# Side-chain swaps in a nanobody against an Rha family transcriptional regulator

The target is an Rha family transcriptional regulator from the Bacillus cereus group.

Target sequence: MSRLQAIQHPVSHLVFLEGNDLVTDSLTVADVFNKRHADVLKSIESLNCSKEFSERNFSLAEYKDAQQKIRPKYLLKRDGLMFWLWDIRVKELLK

Starting nanobody, numbered sequentially along the chain: QVQLVESGGGSVQAGGSLRLSCAASGKISSFNIVGWFRQAPGKEREGVAALITSSGATYYADSVKGRFTVSLDNAKNTVYLQMNSLKPEDTALYYCAAFKNRLGPGYSADDFDYWGQGTQVTVSA

Folding the sequences together gives this model.
């Protein structure tokens, strides 16, 4: 399974710059944040944002698992990843 | 550095309303999270409401959900907390806060924190 890596930004191998976009996928997010991929998918789908924001920042894609089955994932642009992270942060701050 | 100044606190009877304002000296949209916290005497500070600036998403503690509304006016560089149906349990010192978390060299996952001085809200039975 390929992972996105940061180019010129060593914060995390999670993400990389590609032109004007920081790009990663939900599999990489799940691995780095030690979450089940299904839980990451659910969290993206339940984010409290406009449909326009969601469609701009999260794209459905596919991958083949180890058994060669086609499975869904999300591609995340930089703003989508940041919003996902800040959503977690805010929920912690409000506990 | 950004300074945050709260106003609008005061005394009200239970069931009343107050609107708190938080004026920022810098561009408040440059922060990732802005929001409100409160601390009652002898208790730990707790989060009340927050807003993620990039998406406009709002979040509330369970104890205030349905009664309080957080909002941001970028043109006035001001965050508001509308507090309705106030209860004596809402009595506290209320703080505005802004948080910044950046992905970049030399920065940890910890945010930079900016806090106001607080404004007192007192709700009598």
């Amino acid at each position: 399974m390929s992972r996105l890596q940061a180019i010129q930004h060593p914060v995390s191998h999670l993400v990389f710059l590609e032109g004007n976009d920081l790009v990663t996928d939900s599999l990489t997010v799940a691995d780095v944040f030690n979450k089940r991929h299904a839980d990451v998918l659910k969290s993206i789908e339940s984010l409290n944002c406009s449909k326009e924001f969601s469609e701009r920042n999260f794209s459905l894609a596919e991958y083949k698992d180890a058994q060669q089955k086609i499975r869904p994932k999300y591609l995340l642009k930089r703003d989508g990843l940041m919003f996902w992270l800040w959503d977690i942060r805010v929920k912690e701050l409000l506990k | 550095q950004v300074q945050l100044v709260e106003s609008g606190g005061g005394s009200v009877q239970a069931g009343g309303s107050l609107r708190l304002s938080c004026a920022a000296s810098g561009k408040i949209s440059s922060f990732n999270i802005v929001g409100w916290f409160r601390q009652a005497p002898g208790k730990e500070r707790e989060g009340v409401a927050a807003l993620i600036t990039s998406s406009g998403a709002t979040y509330y503690a369970d104890s205030v959900k349905g009664r309080f509304t957080v909002s941001l006016d970028n043109a006035k560089n001001t965050v508001y907390l509308q507090m309705n149906s106030l209860k004596p349990e809402d009595t506290a010192l209320y703080y505005c806060a802004a948080f910044k978390n950046r992905l970049g060299p030399g920065y940890s996952a910890d945010d930079f924190d900016y806090w106001g001085q607080g404004t007192q809200v007192t709700v009598s039975a």

Every structure and every verdict on binding here comes from prediction, not measurement.

## Round 1: I52F

Ile52, in the binder's CDR2, rests against the target's Phe83, Trp86 and Val90, and this swap makes it a phenylalanine. Against the target, the I52F variant is predicted to perform far worse than the parent sequence, here the starting nanobody. No reliable pose emerges. The patch is hydrophobic, but it probably lacks room for a rigid ring.

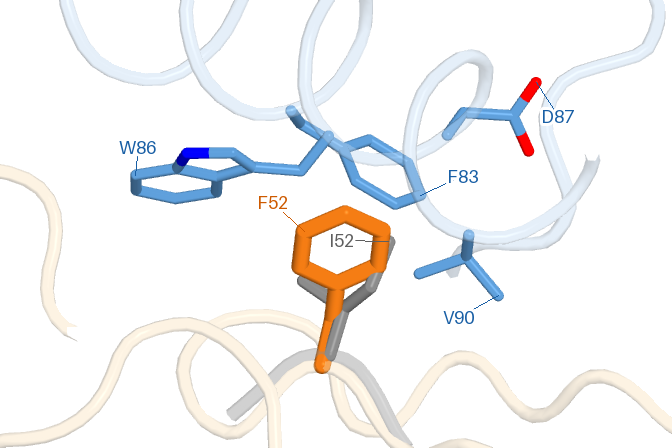
I52F laid onto the parent's pose, with the old side chain gray, the new one orange and the target's Phe83, Trp86, Asp87 and Val90 blue. These views use one predicted model apiece and draw its polar contacts as dashes; a bond that most other predictions lack is treated as absent in the text.

## Round 2: I52P

Proline now replaces the same Ile52, over the target's Phe83, Trp86 and Val90. Swapping it in is expected to leave the nanobody a far weaker binder. The complex cannot be modelled with confidence. Proline has less reach and restricts the backbone, so it may spoil both the packing and the shape of CDR2.

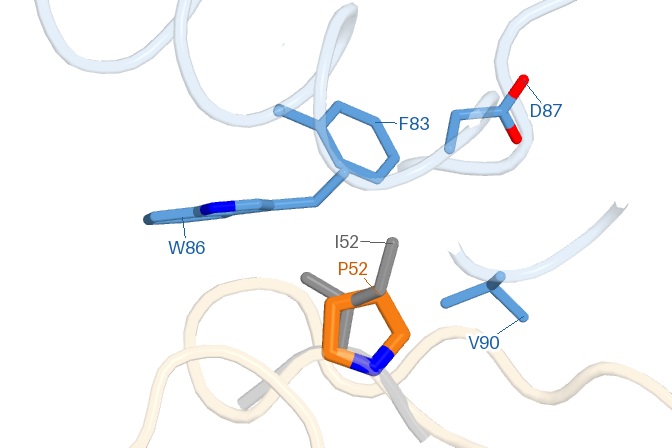
I52P superposed on the parent's pose, beside the target's Phe83, Trp86, Asp87 and Val90.

## Round 3: N32L

Asn32 in CDR1, which lies against the target's Trp86, becomes leucine. In the prediction, N32L appears highly detrimental to binding. There is no trustworthy pose to inspect, but the two side chains are similar in size, so the loss of the polar amide is a reasonable suspect.

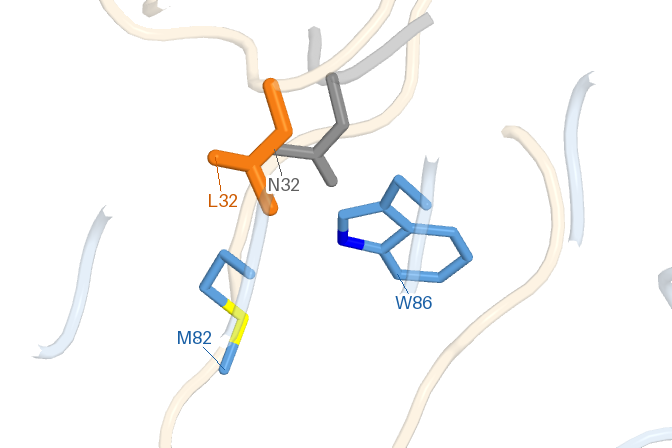
N32L with the target's Met82 and Trp86.

## Round 4: A57F

Ala57 in CDR2 touches the target's Phe83, and the swap gives it an aromatic ring of its own. Probably, going by the model, A57F leaves the binder holding the target less tightly. Its placement becomes uncertain. Two phenylalanines can stack well, but a gap that suits a methyl group may be too narrow for that.

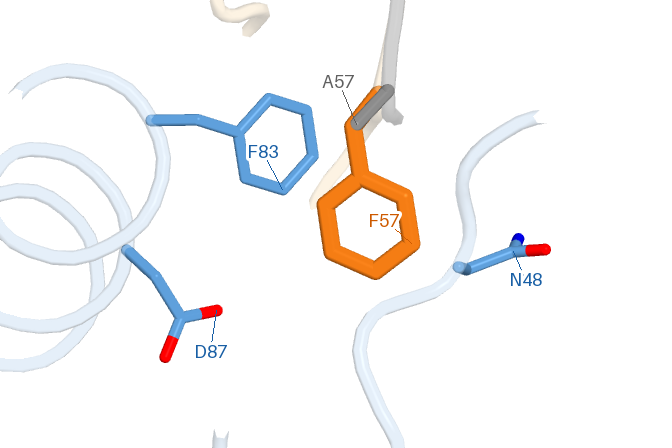
A57F near the target's Asn48, Phe83 and Asp87.

## Round 5: I52M

Methionine, flexible and unbranched, takes the place of the binder's Ile52 against the target's Phe83, Trp86 and Val90. The I52M variant is computed to perform far worse than the parent sequence. It finds no convincing pose. Taken with phenylalanine and proline, this suggests that the site needs isoleucine's compact, branched shape as well as its hydrophobicity.

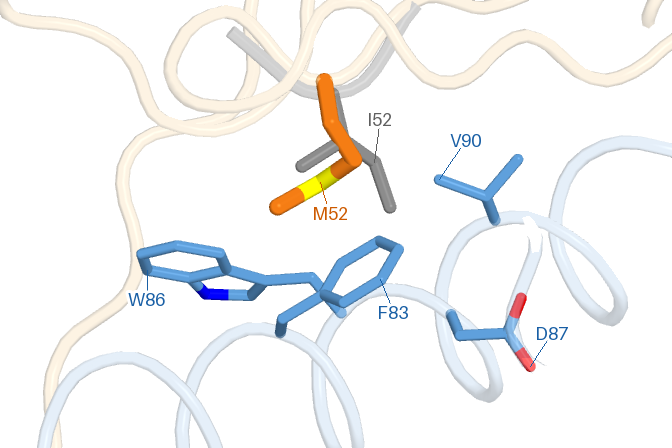
I52M laid onto the parent's pose, with the target's Phe83, Trp86, Asp87 and Val90.

## Round 6: F99I

Phe99 in CDR3 has no lasting contact with the target in this parent. Swapping in isoleucine is predicted to leave the nanobody about as good a binder. Ile99 makes no steady contact either, which likely explains the indifference, and the parent keeps Phe99.

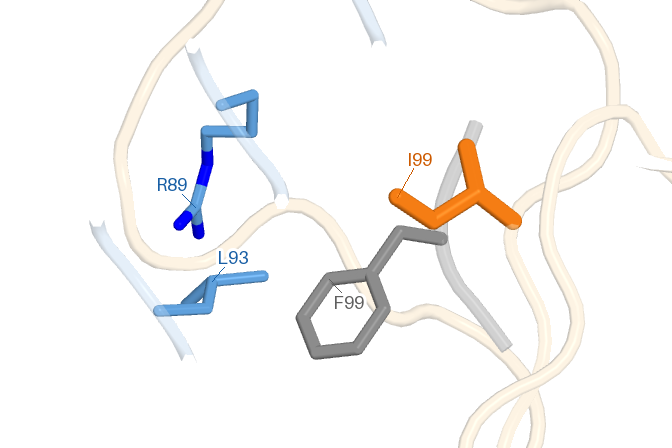
F99I with the target's Arg89 and Leu93.

## Round 7: Y59L

Tyr59 in CDR2 hydrogen-bonds to the target's Asp87 and lies across Asp87, Val90 and Lys91; here it becomes leucine. As modelled, Y59L appears severely detrimental to binding. The nanobody can no longer be placed reliably. Leucine offers neither the hydroxyl nor the broad ring, and either loss could matter.

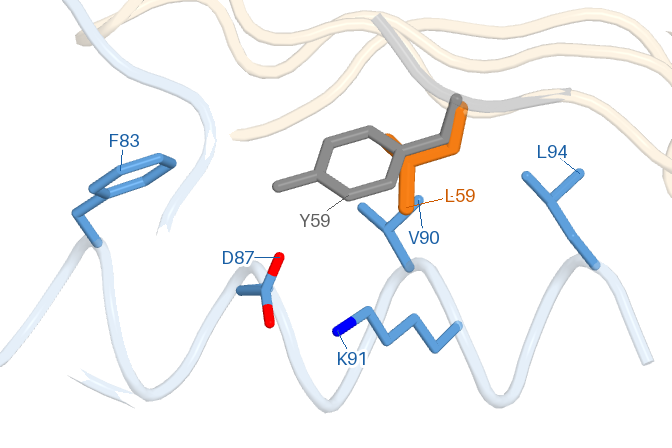
Y59L superposed on the parent's pose, with the target's Asp87, Val90 and Lys91.

## Round 8: A50G

Ala50 in CDR2 only grazes the target's Val90 and Leu94, and glycine removes its methyl group. The prediction is that A50G leaves the binder gripping the target far less tightly. No dependable pose results. Such faint contacts do not explain so large a loss; perhaps glycine loosens the strand that supports CDR2.

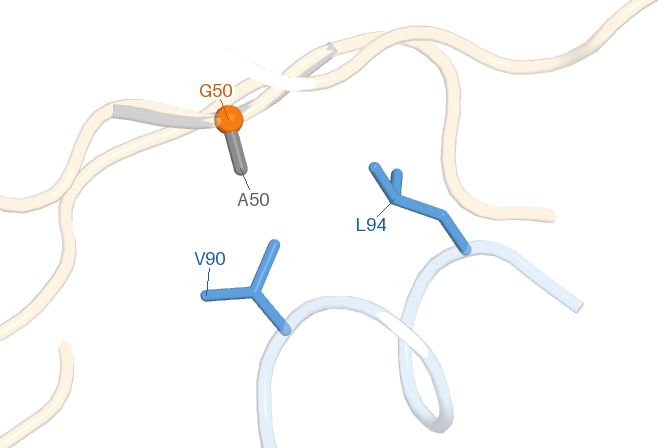
A50G laid onto the parent's pose, near the target's Val90 and Leu94.

## Round 9: S30D

Ser30 in CDR1, which makes no steady contact with the target, becomes a negatively charged aspartate. The S30D variant is predicted to perform on par with the parent sequence. Asp30 also stays off the target, presumably facing solvent, and the swap is not kept.

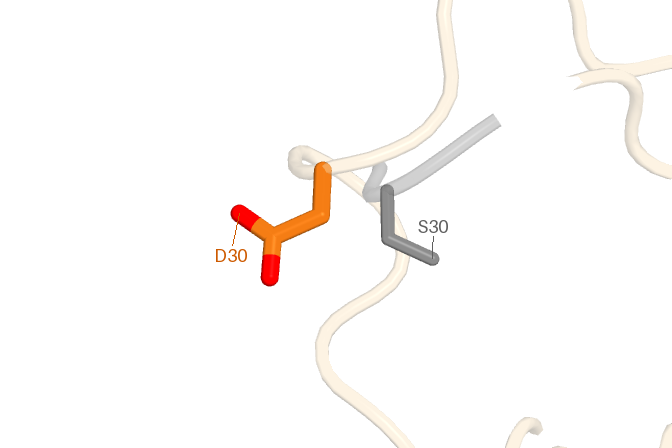
S30D, with no target residue close enough to draw.

## Round 10: I33L

Ile33 in CDR1 sits against the target's Trp86 and Val90, and leucine moves its branch point one carbon outward. Swapping in Leu33 is expected to make the nanobody a far stronger binder, and this variant becomes the parent sequence.

Leu33 touches the same residues, but the pose shifts. The binder's Asn32 gains a hydrogen bond to the target's Trp86, while its Ile52 and Ser54 reach the target's Asp87 and Asp79, respectively. The benefit probably comes from a shape that lets both loops seat better on the helical surface.

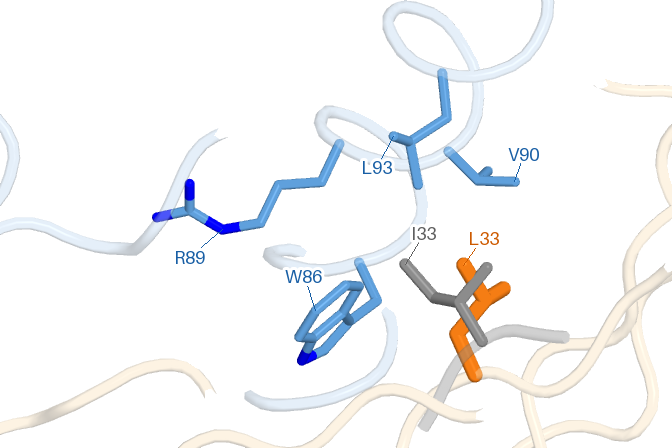
I33L among the target's Trp86, Arg89, Val90 and Leu93.

## Round 11: F99E

In the new parent, the binder's Phe99 leans on the target's Trp86, and this round makes it a glutamate. F99E appears detrimental to predicted binding.

Glu99 still meets Trp86, but the pose moves, and that tryptophan loses its hydrogen bond with the binder's Asn32 and its packing with the binder's Asn101. New contacts from the binder's Asn32 and Phe112 to the target's Met82 and Leu93 evidently do not compensate. A carboxylate is likely a poorer partner for the indole than a nonpolar ring is.

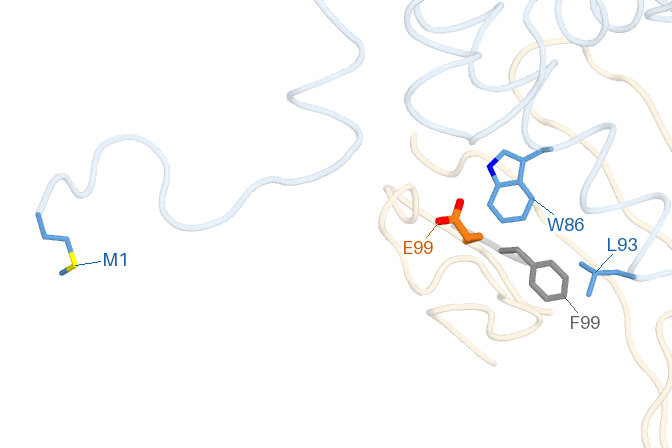
F99E with the target's Met1, Trp86 and Leu93.

## Round 12: N101P

Asn101 in CDR3 both touches and hydrogen-bonds to the target's Trp86, and it is swapped for proline. On the computed evidence, N101P probably leaves the nanobody binding less tightly. Pro101 merely brushes the target's Met82, and the bond from the binder's Asn32 to Trp86 goes too. A loosened hold on the tryptophan is the likely cost.

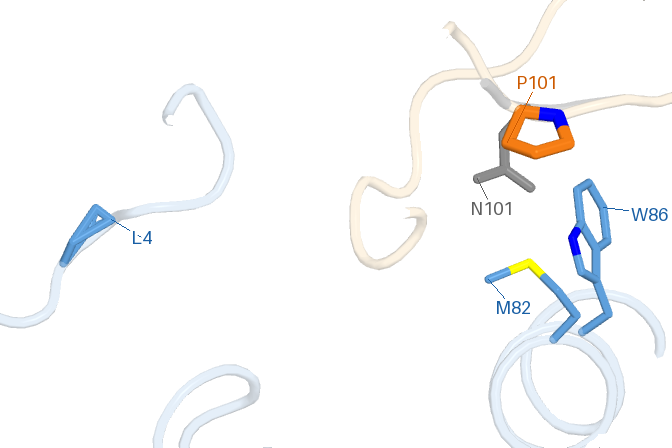
N101P with the target's Leu4, Met82 and Trp86.

## Round 13: Y59L on the Leu33 parent

Leucine again replaces the binder's Tyr59, which still bonds to the target's Asp87 and covers Val90 and Lys91. Against the target, this variant is modelled as performing far worse than the parent sequence. Once more the pose is unreliable, suggesting that Leu33 has not made the tyrosine dispensable.

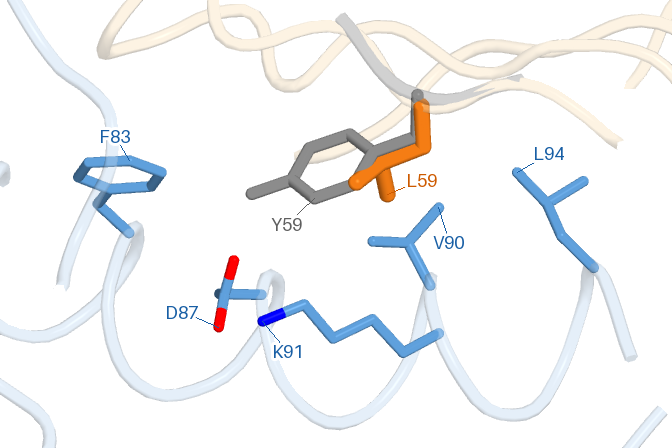
Y59L laid onto the Leu33 parent's pose, with the target's Asp87, Val90 and Lys91.

## Round 14: S55P

Ser55 in CDR2 lies against the target's Phe53 and Phe83. Swapping in proline is predicted to make the nanobody a stronger binder, and S55P joins I33L in the parent sequence.

Pro55 keeps both aromatic neighbours and also reaches Cys49 in a target loop. The pose shifts, and the binder's Ser54 lets go of the target's Asp79. Proline's nonpolar ring plausibly suits this greasy patch better than a hydroxyl does, and it may also steady the CDR2 turn.

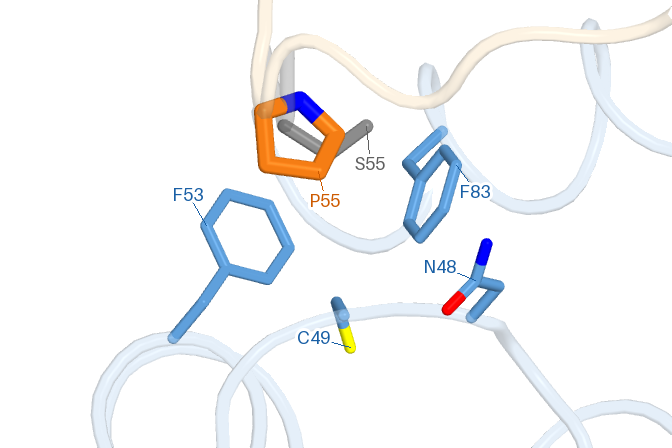
S55P beside the target's Asn48, Cys49, Phe53 and Phe83.

## Round 15: I52F on the Leu33 and Pro55 parent

The binder's Ile52, now touching the target's Phe83, Trp86 and Asp87, again becomes phenylalanine. In the model, I52F appears strongly detrimental to binding. No credible pose is found, so the reseated interface seems no more able to house the ring than the original.

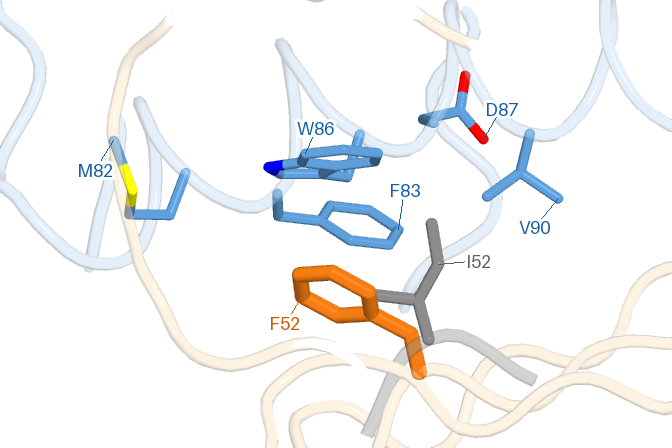
I52F among the target's Met82, Phe83, Trp86, Asp87 and Val90.

## Round 16: K100W

Lys100 in CDR3, which just skims the target's Trp86, becomes tryptophan. Probably, by this prediction, K100W leaves the binder holding the target about as tightly, and it is not carried forward. Trp100 likewise only skims Trp86, which may be why its chemistry matters little. Elsewhere, the binder's Leu103 picks up the target's Leu81, while its Pro55 loses the target's Cys49.

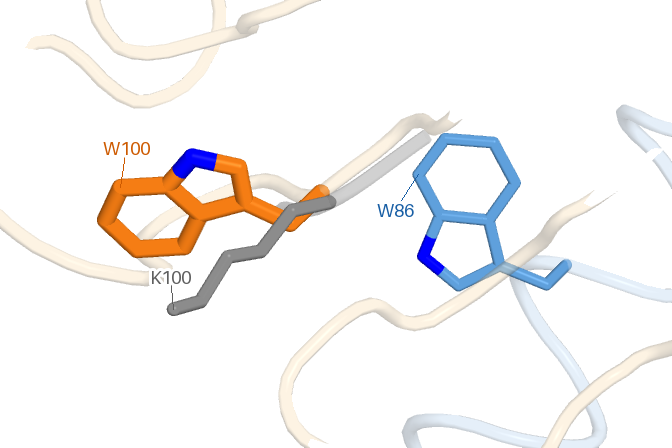
K100W with the target's Trp86.

## Round 17: L103I

Leu103 in CDR3 has only glancing contact with the target's Met82 in this parent, and it becomes isoleucine. The L103I variant is computed to perform on par with the parent sequence, which stays unchanged. Ile103 does settle against the target's Phe16 and Met82, but these contacts may be too peripheral to count.

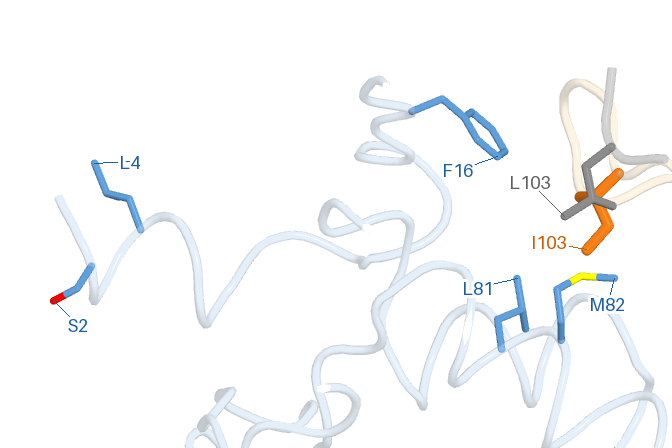
L103I near the target's Phe16, Leu81 and Met82.

## Round 18: F99Y

The binder's Phe99 rests on the target's Trp86, and tyrosine adds a hydroxyl to its ring. Swapping in Tyr99 is expected to leave the nanobody a far weaker binder.

The pose shifts, Tyr99 hardly reaches Trp86, and the binder's Asn32 loses its hydrogen bond there, although its Ile52 and Phe112 gain contact with the target's Val90 and Leu93. As with glutamate, a polar group here seems to disturb the arrangement around the tryptophan. Isoleucine was tolerated, but it is nonpolar and was tried before this position engaged the target.

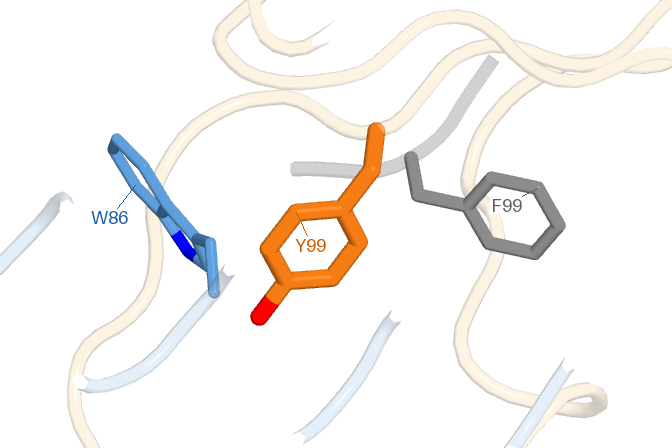
F99Y with the target's Trp86.

## Round 19: Y59K

Lysine replaces the binder's Tyr59, which hydrogen-bonds to the target's Asp87 and spans Val90 and Lys91. Y59K appears highly detrimental to predicted binding.

Lys59 forms a salt bridge with Asp87 and still touches Val90, but gives up Lys91. The binder's Asn32 loses its bond to the target's Trp86, and its Pro55 leaves the target's Cys49. Added packing on the target's Val90 and Leu81 does not offset this. Since neither leucine nor lysine substitutes, the site probably wants a flat ring and a hydrogen bond together.

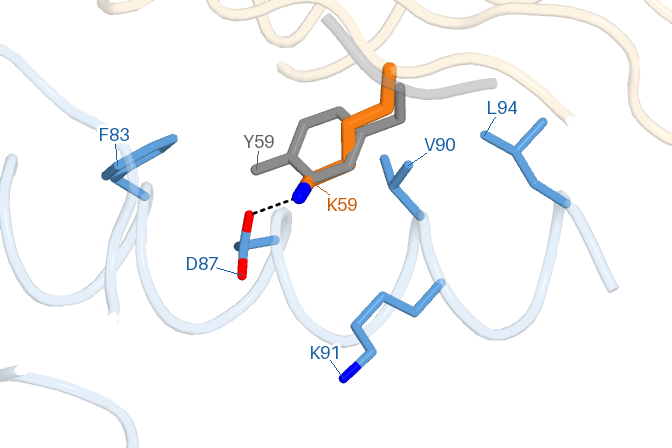
Y59K with the target's Asp87, Val90 and Lys91.

## The resulting design: I33L with S55P

The best design overall carries I33L and S55P. Its interface is modelled with confidence, and it is predicted to bind far better than the starting nanobody.

Final sequence: QVQLVESGGGSVQAGGSLRLSCAASGKISSFNLVGWFRQAPGKEREGVAALITSPGATYYADSVKGRFTVSLDNAKNTVYLQMNSLKPEDTALYYCAAFKNRLGPGYSADDFDYWGQGTQVTVSA

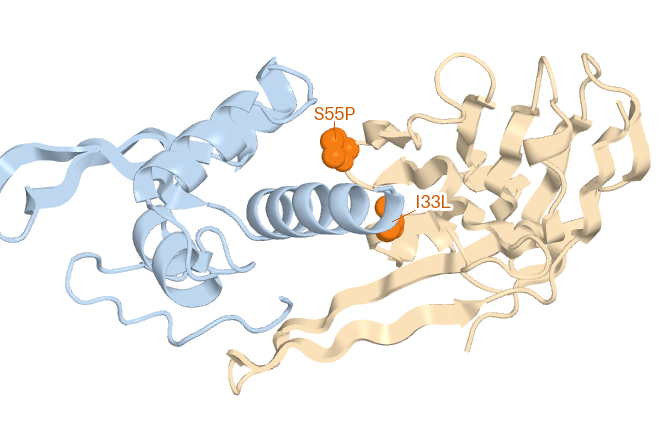
The whole final complex, with the target pale blue, the binder pale orange and the I33L and S55P side chains as orange spheres.

## What this target wants from a binder

The predictions favor a close, largely hydrophobic fit to the target's helical face at Phe83, Trp86 and Val90. Around Trp86, they favor a binder with leucine at 33, phenylalanine at 99 and asparagines at 32 and 101. Every variant seen to lose the hydrogen bond between the binder's Asn32 and that tryptophan fares worse, though other contacts always change with it.

In CDR2, the preferences are alanine at 50, branched isoleucine at 52, proline at 55 against the target's Phe53 and Phe83, a small residue at 57, and tyrosine at 59 to meet the target's Asp87. The binder's framework Phe37 also touches the target's Leu93, and its Asp111 forms a salt bridge with the target's Arg89, but neither position was varied.

The predictions argue against extra bulk at binder positions 52 and 57, glycine at 50, proline at 52 or 101, and polar groups at 99. The swaps tried at 30, 100 and 103 make little difference. A new contact or salt bridge alone does not assure better predicted binding; the gains come from modest changes of shape at positions already on the target's hydrophobic surface.